# Tuning an antibody Fv against an MmcQ/YjbR family protein

The starting design is an antibody Fv that sits mainly on the loops of its target, an MmcQ/YjbR family DNA-binding protein from Gammaproteobacteria.

Starting design: VH: QVQLVQSGAEVKKPGSSVKVSCKASGGSFSRDTFSWVRQAPGQGLEYLGYIIIKYNYTRYNQKFKGRVTITADKSTSTAYMELSSLRSEDTAVYYCAREIIKKGDDYDVFYWGQGTMVTVSS VL: DVVMTQSPLSLPVTLGQPASISCRSSQSRLENLRDELLYWFQQRPGQSPRRLIYKVSNRASGVPDRFSGSGSGTDFTLKISRVEAEDVGVYYCMQSFRSPGTFGQGTKLEIK

Target: MNRQQFIDYAQKKYDTKPDHPWEKFPDYAVFRHSDNDKWYALLMDIPAEKIGINGDKRVDVIDLKVQPELVGSLRKKPGIYPAYHMNKEHWITVLLNGPLGAKEIHSLIEDSFQLTR

In silico complex, binder last:
């Protein structure tokens, strides 16, 4: 799953458009519930070293909310990392164009959507 | 390297509109954020809003309540700010500013245009 | 909106002496997003504003090392270790951690 596929999925499944609240971070986008404005996903373009990957390339990631008791086990999966920017006790960072398959990412997005209702 | 050239000074009547242009050179226009800031005579700086060119995404300071419209034309590398329903207190120098995204998750700073004086006088 | 309060608003300084400008925000950054989106601009008489400090403490390209920025939370400071004649102008802080971005009132630095 790449960046554009995530954006298209969020539009199709949840009827949400990206919101860009930081002019200094134009590639950061917040995905909100229309009824309460809570964030269910944060899409970012970040240096790979911010999630512990060597090199100077940039990667696309999404931050998703998860059950706190699952954070530890989820972070052990390839392509899932401690949350960058968001609260590490309640959020994870998922690498896009990485080892995690689209079906797994969709499930994680749905969990985050329900947790942020 | 990076240059921003704004349109010339304008004199307007209350109730009319003004559209200021900001021609960019250098860098990659489509990857940048363009901000608009104004400065009334003898006063400080006031932020109006911005456009993220890549996404055609605009966000405005609510103080202006839909009087401001920010647009861009990729083919001419030009950003625009239009202020409608002009009042005498809208008399100011209007600046465009360009935010360049450099490698490594950060941008360096705003690059500022030369400013455009807009005078609103009955 | 976040209100940025600068002090002093007028700062007469003797050449070669240090200067310090305070900027305080009415709100801190968003709880969940690490921000450091506080900036300092210099506006010399008759000129457009110019970049000085970005992200609290980073000097923009071409800014002398006598300029330094510091701070966290709601309290931020710009320091000039030794004021030179070319430093005359108005200094603005700006926050971008909450939309819309907002500026302080400005501090006019003058040589006495």
């Amino acid at each position: 799953m790449n960046r554009q596929q995530f954006i298209d999925y969020a539009q199709k499944k949840y009827d949400t458009k990206p919101d860009h609240p930081w002019e200094k971070f134009p590639d950061y986008a917040v995905f909100r519930h229309s009824d309460n404005d809570k964030w269910y996903a944060l899409l970012m373009d970040i240096p790979a070293e911010k999630i512990g990957i060597n090199g100077d390339k940039r990667v696309d990631v999404i931050d998703l909310k998860v059950q706190p008791e699952l954070v530890g086990s989820l972070r052990k999966k390839p392509g899932i990392y401690p949350a960058y920017h968001m609260n590490k006790e309640h959020w994870i960072t998922v690498l896009l164009n990485g080892p995690l398959g689209a079906k797994e990412i969709h499930s994680l997005i749905e969990d985050s959507f329900q947790l942020t209702r | 390297q990076v240059q921003l050239v704004q349109s010339g000074a304008e004199v307007k009547k209350p109730g009319s509109s003004v559209k200021v242009s900001c021609k960019a050179s250098g860098g990659s226009f489509s990857r940048d954020t363009f901000s608009w800031v104004r400065q009334a005579p003898g006063q400080g700086l006031e932020y109006l809003g911005y456009i993220i060119i890549k996404y055609n995404y605009t966000r405005y300071n609510q103080k202006f309540k839909g009087r401001v419209t920010i647009t861009a034309d990729k083919s001419t590398s030009t950003a625009y700010m239009e202020l409608s329903s002009l009042r005498s207190e809208d008399t100011a120098v209007y600046y465009c500013a360009r935010e360049i995204i450099k490698k490594g998750d950060d941008y360096d700073v705003f690059y500022w245009g030369q400013g455009t004086m807009v005078t609103v006088s009955s | 909106d976040v209100v940025m309060t600068q002090s002093p608003l007028s700062l007469p300084v003797t050449l070669g002496q240090p200067a310090s400008i305070s900027c305080r925000s009415s709100q801190s950054r968003l709880e969940n997003l690490r921000d450091e989106l506080l900036y300092w601009f210099q506006q010399r008489p008759g000129q457009s504003p110019r970049r000085l400090i970005y992200k609290v403490s980073n000097r923009a390209s071409g800014v002398p090392d006598r300029f330094s920025g510091s701070g966290s939370g709601t309290d931020f400071t710009l320091k000039i270790s030794r004021v030179e004649a070319e430093d005359v102008g108005v200094y603005y802080c700006m926050q971008s951690f909450r939309s819309p971005g907002t500026f302080g009132q400005g501090t006019k630095l003058e040589i006495k």

All structures and binding effects here are computed predictions, not measurements. Numbering is sequential along each chain, and antibody residues are marked heavy or light.

Heavy CDR-H2 lies along the target loop from Asp19 to Asp27, with heavy Arg59 and Lys54 forming salt bridges to those respective aspartates. Heavy Glu99 pairs with target Lys24. Light CDR-L1 rests against target Trp22, Lys24, Phe25, Trp39, His85 and Met86.

## 1. Heavy Asp105→Met + heavy Phe110→Tyr + light Leu37→Glu

Q: If I introduce these mutations, does predicted binding go down?

A: Yes, it drops, and the starting design remains the running best. There, light Leu37 lies against target Trp22, Lys24 and Phe25, heavy Phe110 meets target Lys24, and heavy Asp105 only grazes the surface. The mutant cannot be placed reliably. A charged glutamate may suit the aromatic patch poorly, but its effect is not isolated.

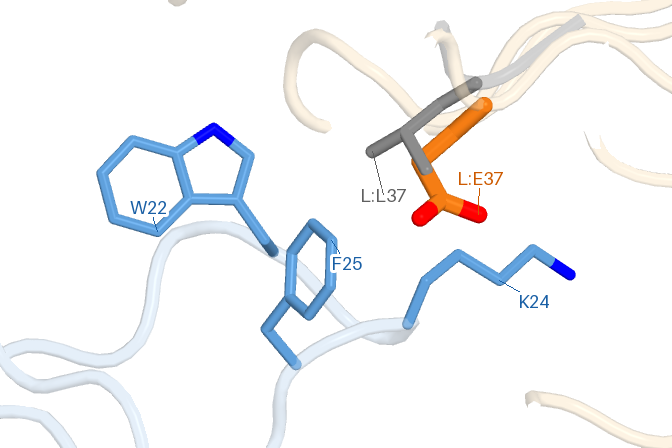
Light Leu37→Glu is overlaid on the earlier pose, with the old side chain gray, the new one orange, and target Trp22, Lys24 and Phe25 blue. These views use one predicted model apiece and draw its polar contacts as dashes; the description keeps to bonds found in a majority of the models.

## 2. Light Leu33→Val

Q: Is this mutation predicted to harm or help the complex?

A: It harms it, and is set aside. Light Leu33 nestles against target Trp22 and His85. Valine is also hydrophobic, but it is shorter and may not reach them. The mutant has no dependable pose to confirm this.

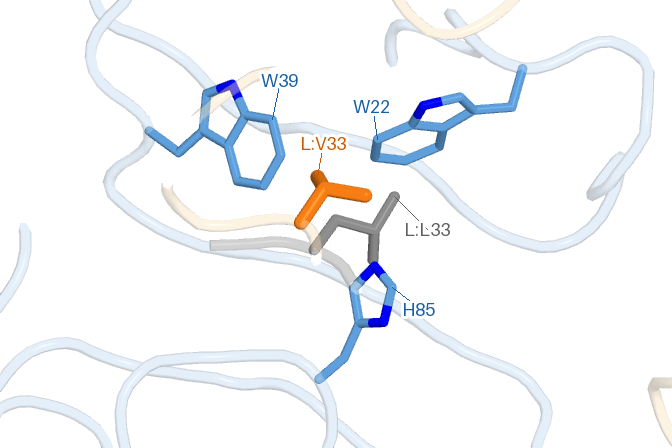
Light Leu33→Val is shown with target Trp22, Trp39 and His85.

## 3. Light Asp35→Leu

Q: How does this mutation look for binding?

A: Promising: predicted binding improves, and this mutant becomes the running best. Light Asp35 makes no lasting target contact, whereas leucine settles against target Trp22, Phe25 and His85. A nonpolar side chain probably suits these rings better than a carboxylate, which prefers water.

Elsewhere, light Asn32 gains a backbone-to-backbone hydrogen bond with target Asn87, light Leu33 reaches target Trp39, and heavy Asp105 meets target Phe25.

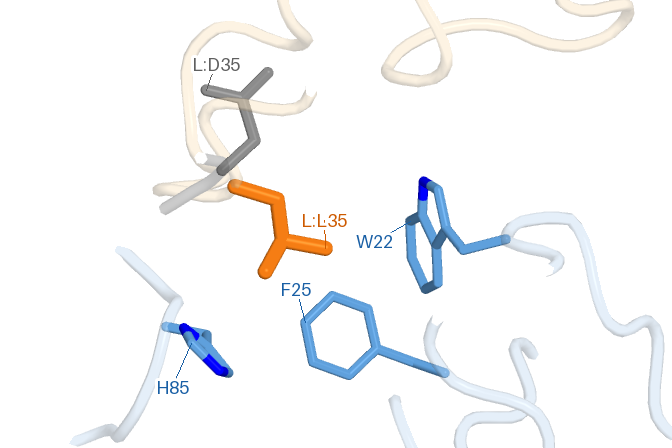
Light Asp35→Leu is shown with target Trp22, Phe25 and His85.

## 4. Light Leu37→Phe

Q: Would this count as an affinity-maturing mutation?

A: No, it sharply erodes predicted affinity and is dropped. Light Leu37 fits against target Trp22 and Phe25. A larger, rigid ring may crowd that spot, although the mutant's placement is too uncertain to tell.

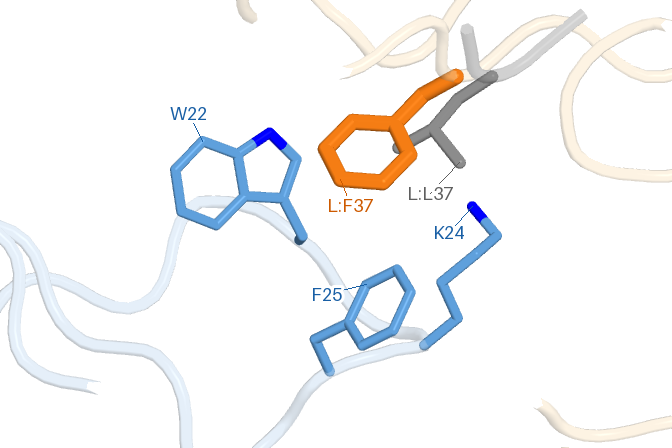
Light Leu37→Phe appears beside target Trp22, Lys24 and Phe25.

## 5. Heavy Ile52→Phe + heavy Tyr55→His + heavy Ile101→Tyr

Q: Say we engineer these into the binder. Gain, loss, or no real change?

A: A large predicted loss, so the running best stands. Both heavy isoleucines touch target Pro26, heavy Ile52 and Tyr55 contact target His20, and heavy Tyr55 hydrogen-bonds to target Asp27. No trustworthy pose emerges for the mutant. The bulkier rings might crowd the proline, and histidine might fall short of the aspartate, but these effects cannot be separated.

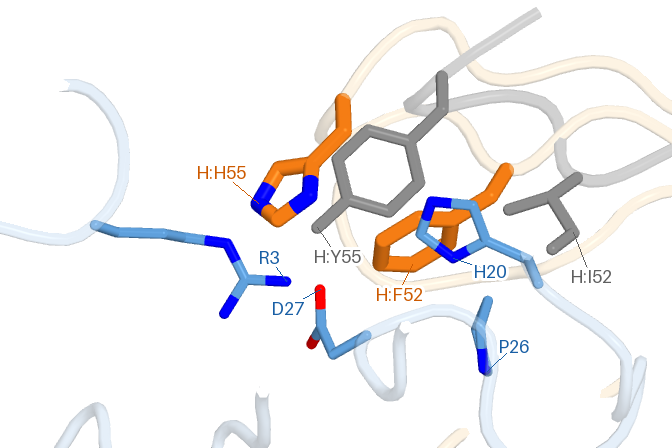
Heavy Tyr55→His + heavy Ile52→Phe are shown with target Arg3, His20, Pro26 and Asp27.

## 6. Heavy Tyr50→Lys

Q: If this mutant were made, would it lose grip on the target?

A: Yes, its grip is expected to loosen greatly, and it is not kept. Heavy Tyr50 hydrogen-bonds to the backbone of target His20 and leans on target Glu23. Flexible lysine probably cannot replace that rigid ring and its hydroxyl, even with a glutamate nearby. Where the lysine sits remains unresolved.

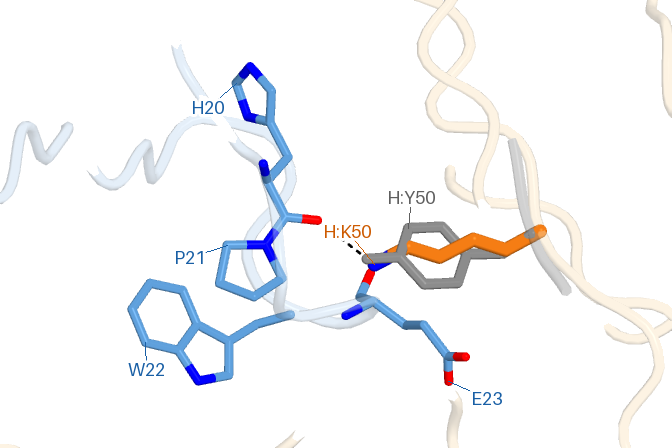
Heavy Tyr50→Lys appears with target His20, Pro21, Trp22 and Glu23.

## 7. Heavy Arg31→Lys + heavy Val109→Arg + light Asn32→Asp

Q: If I make these mutations together, does binding go down?

A: No, predicted binding rises greatly, and all three carry forward in the new running best. Light Asp32 keeps the asparagine's backbone hydrogen bond and packing with target Asn87. It adds a salt bridge to target Lys65, hydrogen bonds to target Asn87 and Trp91, and packing against that tryptophan. Nearby, light Arg34 gains contact with target Met86 and Asn87, while light Leu35 trades target Trp22 for Tyr28.

Heavy Arg31 only brushes target Pro26, and neither new heavy residue holds a steady contact. The carboxylate, meeting a positive charge and hydrogen-bond donors, offers a plausible explanation, but no mutant tests it alone.

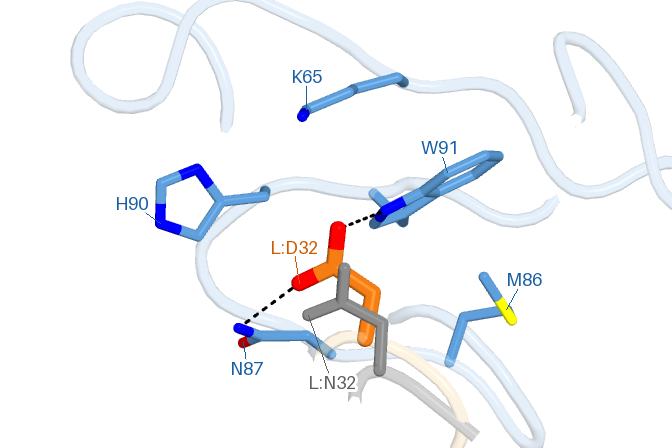
Light Asn32→Asp is shown among target Lys65, Met86, Asn87, His90 and Trp91.

## 8. Light Leu37→Phe

Q: On this running best, is the mutation harmful or helpful?

A: Very harmful in the prediction, and it is discarded. Like leucine, phenylalanine contacts target Trp22 and Phe25, but light Leu35 loses its hold on target Phe25. The larger ring seems to fit at its neighbour's expense.

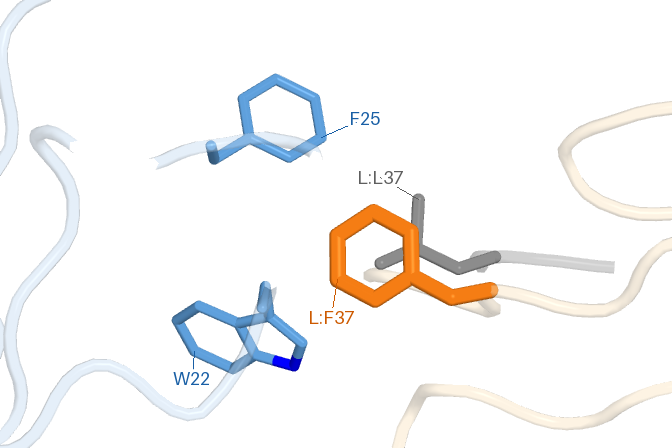
Light Leu37→Phe is shown with target Trp22 and Phe25.

## 9. Heavy Ile100→Val + light Leu37→Phe + light Leu38→Phe

Q: How does this combination look for binding?

A: Poor: modelled binding deteriorates severely, and the running best stays. Heavy position 100 and light position 38 have no stable target contact before or after. Light Phe37 retains target Trp22 and Phe25, while light Leu35 again loses the latter, consistent with the same crowding.

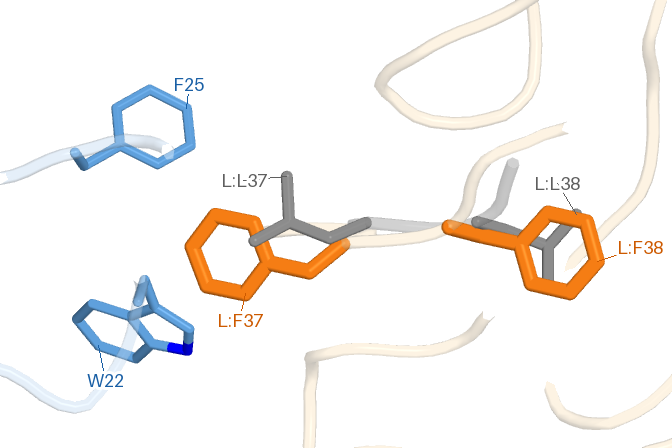
Light Leu37→Phe + light Leu38→Phe appear with target Trp22 and Phe25.

## 10. Heavy Tyr107→Glu + light Leu37→Phe + light Leu38→Phe

Q: Would these mutations mature affinity?

A: No, computed affinity erodes, and none is retained. Heavy Tyr107 skims target Lys24, whereas the glutamate forms a backbone hydrogen bond with it. Light Phe38 makes no steady contact, light Phe37 still meets target Trp22 and Phe25, and light Leu35 again loses target Phe25. The new bond may explain why this decline is milder than the previous one, though that is untested.

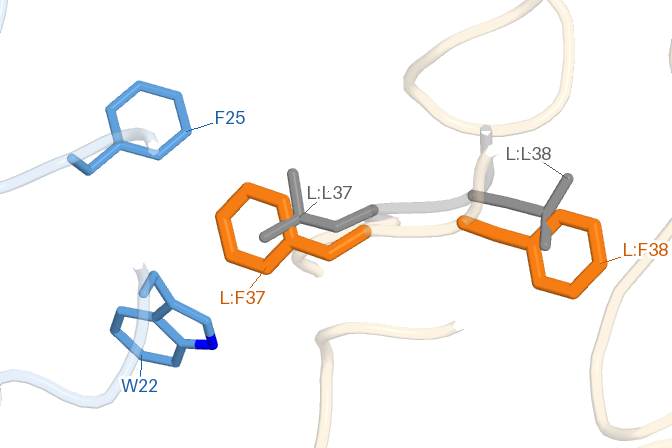
Light Leu37→Phe + light Leu38→Phe are drawn beside target Trp22 and Phe25.

## 11. Heavy Asp105→Met + light Leu33→Tyr + light Arg34→Phe

Q: Say we build these in. Does binding gain, lose, or stay level?

A: It loses heavily in the prediction, leaving the running best unchanged. Light Arg34 lies along target His85, Met86 and Asn87, bonded backbone to backbone with the histidine; phenylalanine keeps only a glancing contact with target His85. Light Tyr33 retains target Trp39 and Met86 but gives up Trp22, and light Leu35 loses target Phe25 and Tyr28. Heavy position 105 hardly reaches target Arg58 either way. Together, the new rings may unseat CDR-L1.

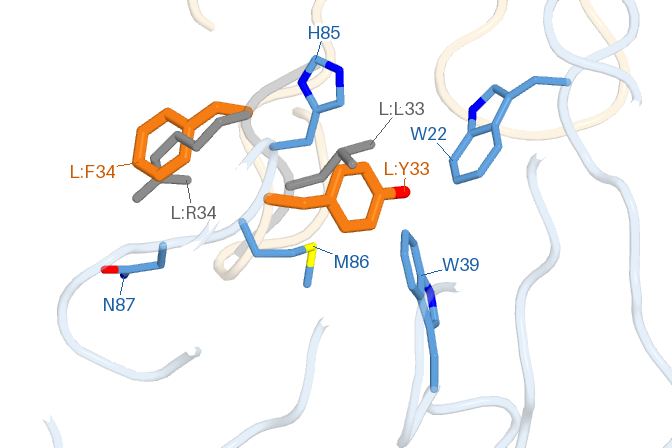
Light Arg34→Phe + light Leu33→Tyr are shown with target Trp22, Trp39, His85, Met86 and Asn87.

## 12. Light Gly101→Pro

Q: Would this mutant lose grip on the target?

A: Yes, its predicted grip loosens, so glycine stays. Light Gly101 in CDR-L3 has no persistent target contact, and proline merely grazes target Glu23. These contacts do not explain the decline.

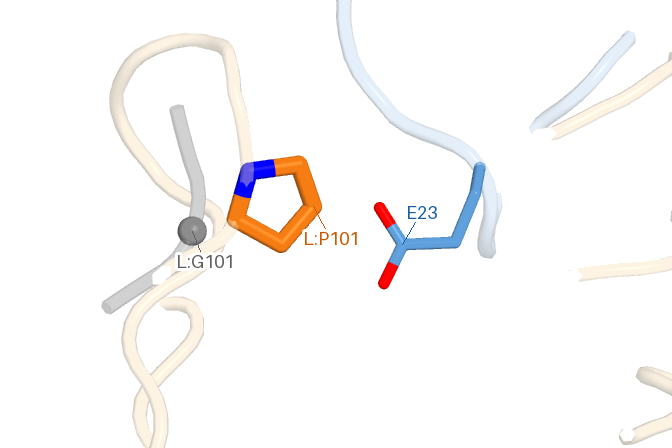
Light Gly101→Pro appears with target Glu23.

## 13. Heavy Tyr57→Phe

Q: If I introduce this mutation, does predicted binding fall?

A: Yes, it falls, and tyrosine is kept. Heavy Tyr57 rests against target Asp19 and His20, hydrogen-bonding to the aspartate and to the histidine's backbone. Phenylalanine keeps only the packing with target His20, and light Leu33 also loses target Trp39. Since the mutation removes just a hydroxyl, that group's bonds probably matter.

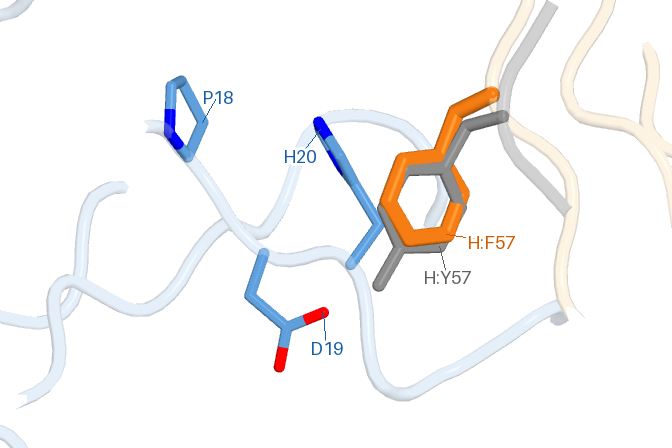
Heavy Tyr57→Phe is shown with target Pro18, Asp19 and His20.

## 14. Heavy Phe110→Asn + light Arg34→Glu + light Leu35→Asp

Q: Is this combination harmful or helpful to the complex?

A: It is predicted to be very harmful, and is not adopted. Light Asp35 touches and hydrogen-bonds to target His85 but lacks leucine's contacts with target Phe25 and Tyr28. Light Glu34 preserves arginine's contacts and adds a salt bridge to target Lys88, while light Asp32 loses packing and a hydrogen bond with target Asn87. Heavy position 110 has no steady contact in either form. The new polar bonds apparently cannot repay the losses.

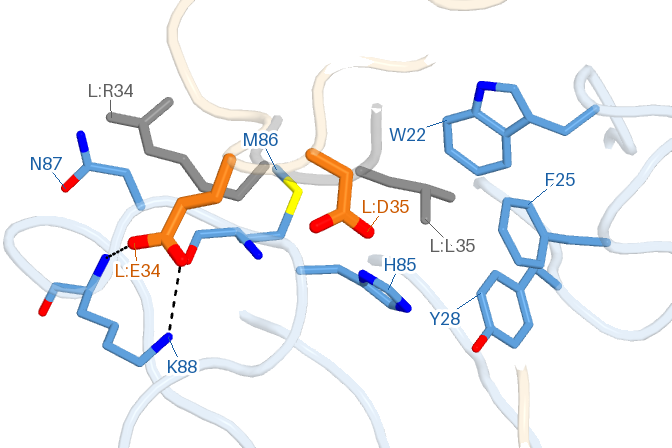
Light Arg34→Glu + light Leu35→Asp appear with target Trp22, Phe25, Tyr28, His85, Met86, Asn87 and Lys88.

## The overall best and what the target wants

Mutant 7 is the overall best: VH: QVQLVQSGAEVKKPGSSVKVSCKASGGSFSKDTFSWVRQAPGQGLEYLGYIIIKYNYTRYNQKFKGRVTITADKSTSTAYMELSSLRSEDTAVYYCAREIIKKGDDYDRFYWGQGTMVTVSS VL: DVVMTQSPLSLPVTLGQPASISCRSSQSRLEDLRLELLYWFQQRPGQSPRRLIYKVSNRASGVPDRFSGSGSGTDFTLKISRVEAEDVGVYYCMQSFRSPGTFGQGTKLEIK

It carries heavy Arg31→Lys + heavy Val109→Arg + light Asn32→Asp + light Asp35→Leu. Its predicted binding is far better than the starting design's, although the interface is modelled with only moderate confidence. Like charges also sit close together: heavy Arg59 near target Arg32, and light Arg51 near target Lys24.

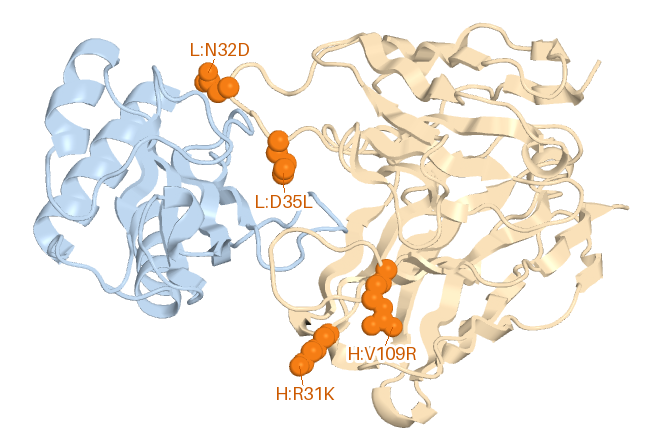
The whole final complex shows the target in pale blue, the binder in pale orange, and side chains that differ from the start as orange spheres.

On the light chain, the predictions favor leucines at 33, 35 and 37 against the target's aromatic surface. They also favor a design with light Asp32 facing target Lys65, Asn87 and Trp91, though that mutation arrives with others, and with the backbone of light Arg34 bonded to target His85.

On the heavy chain, they favor keeping hydrogen-bonding tyrosines at 50 and 57 beside target Asp19 and His20. Heavy Ile52, Tyr55 and Ile101 line the same loop and fare poorly when replaced together. The salt bridges from heavy Lys54, Arg59 and Glu99 persist but are never tested.

The predictions argue against phenylalanine at light 37, valine at light 33 and aspartate at light 35. Less directly, they discourage glutamate at light 37 and added rings at light 33 and 34. This target appears to prefer medium-sized nonpolar side chains on its aromatic patch, with well-placed polar partners around it.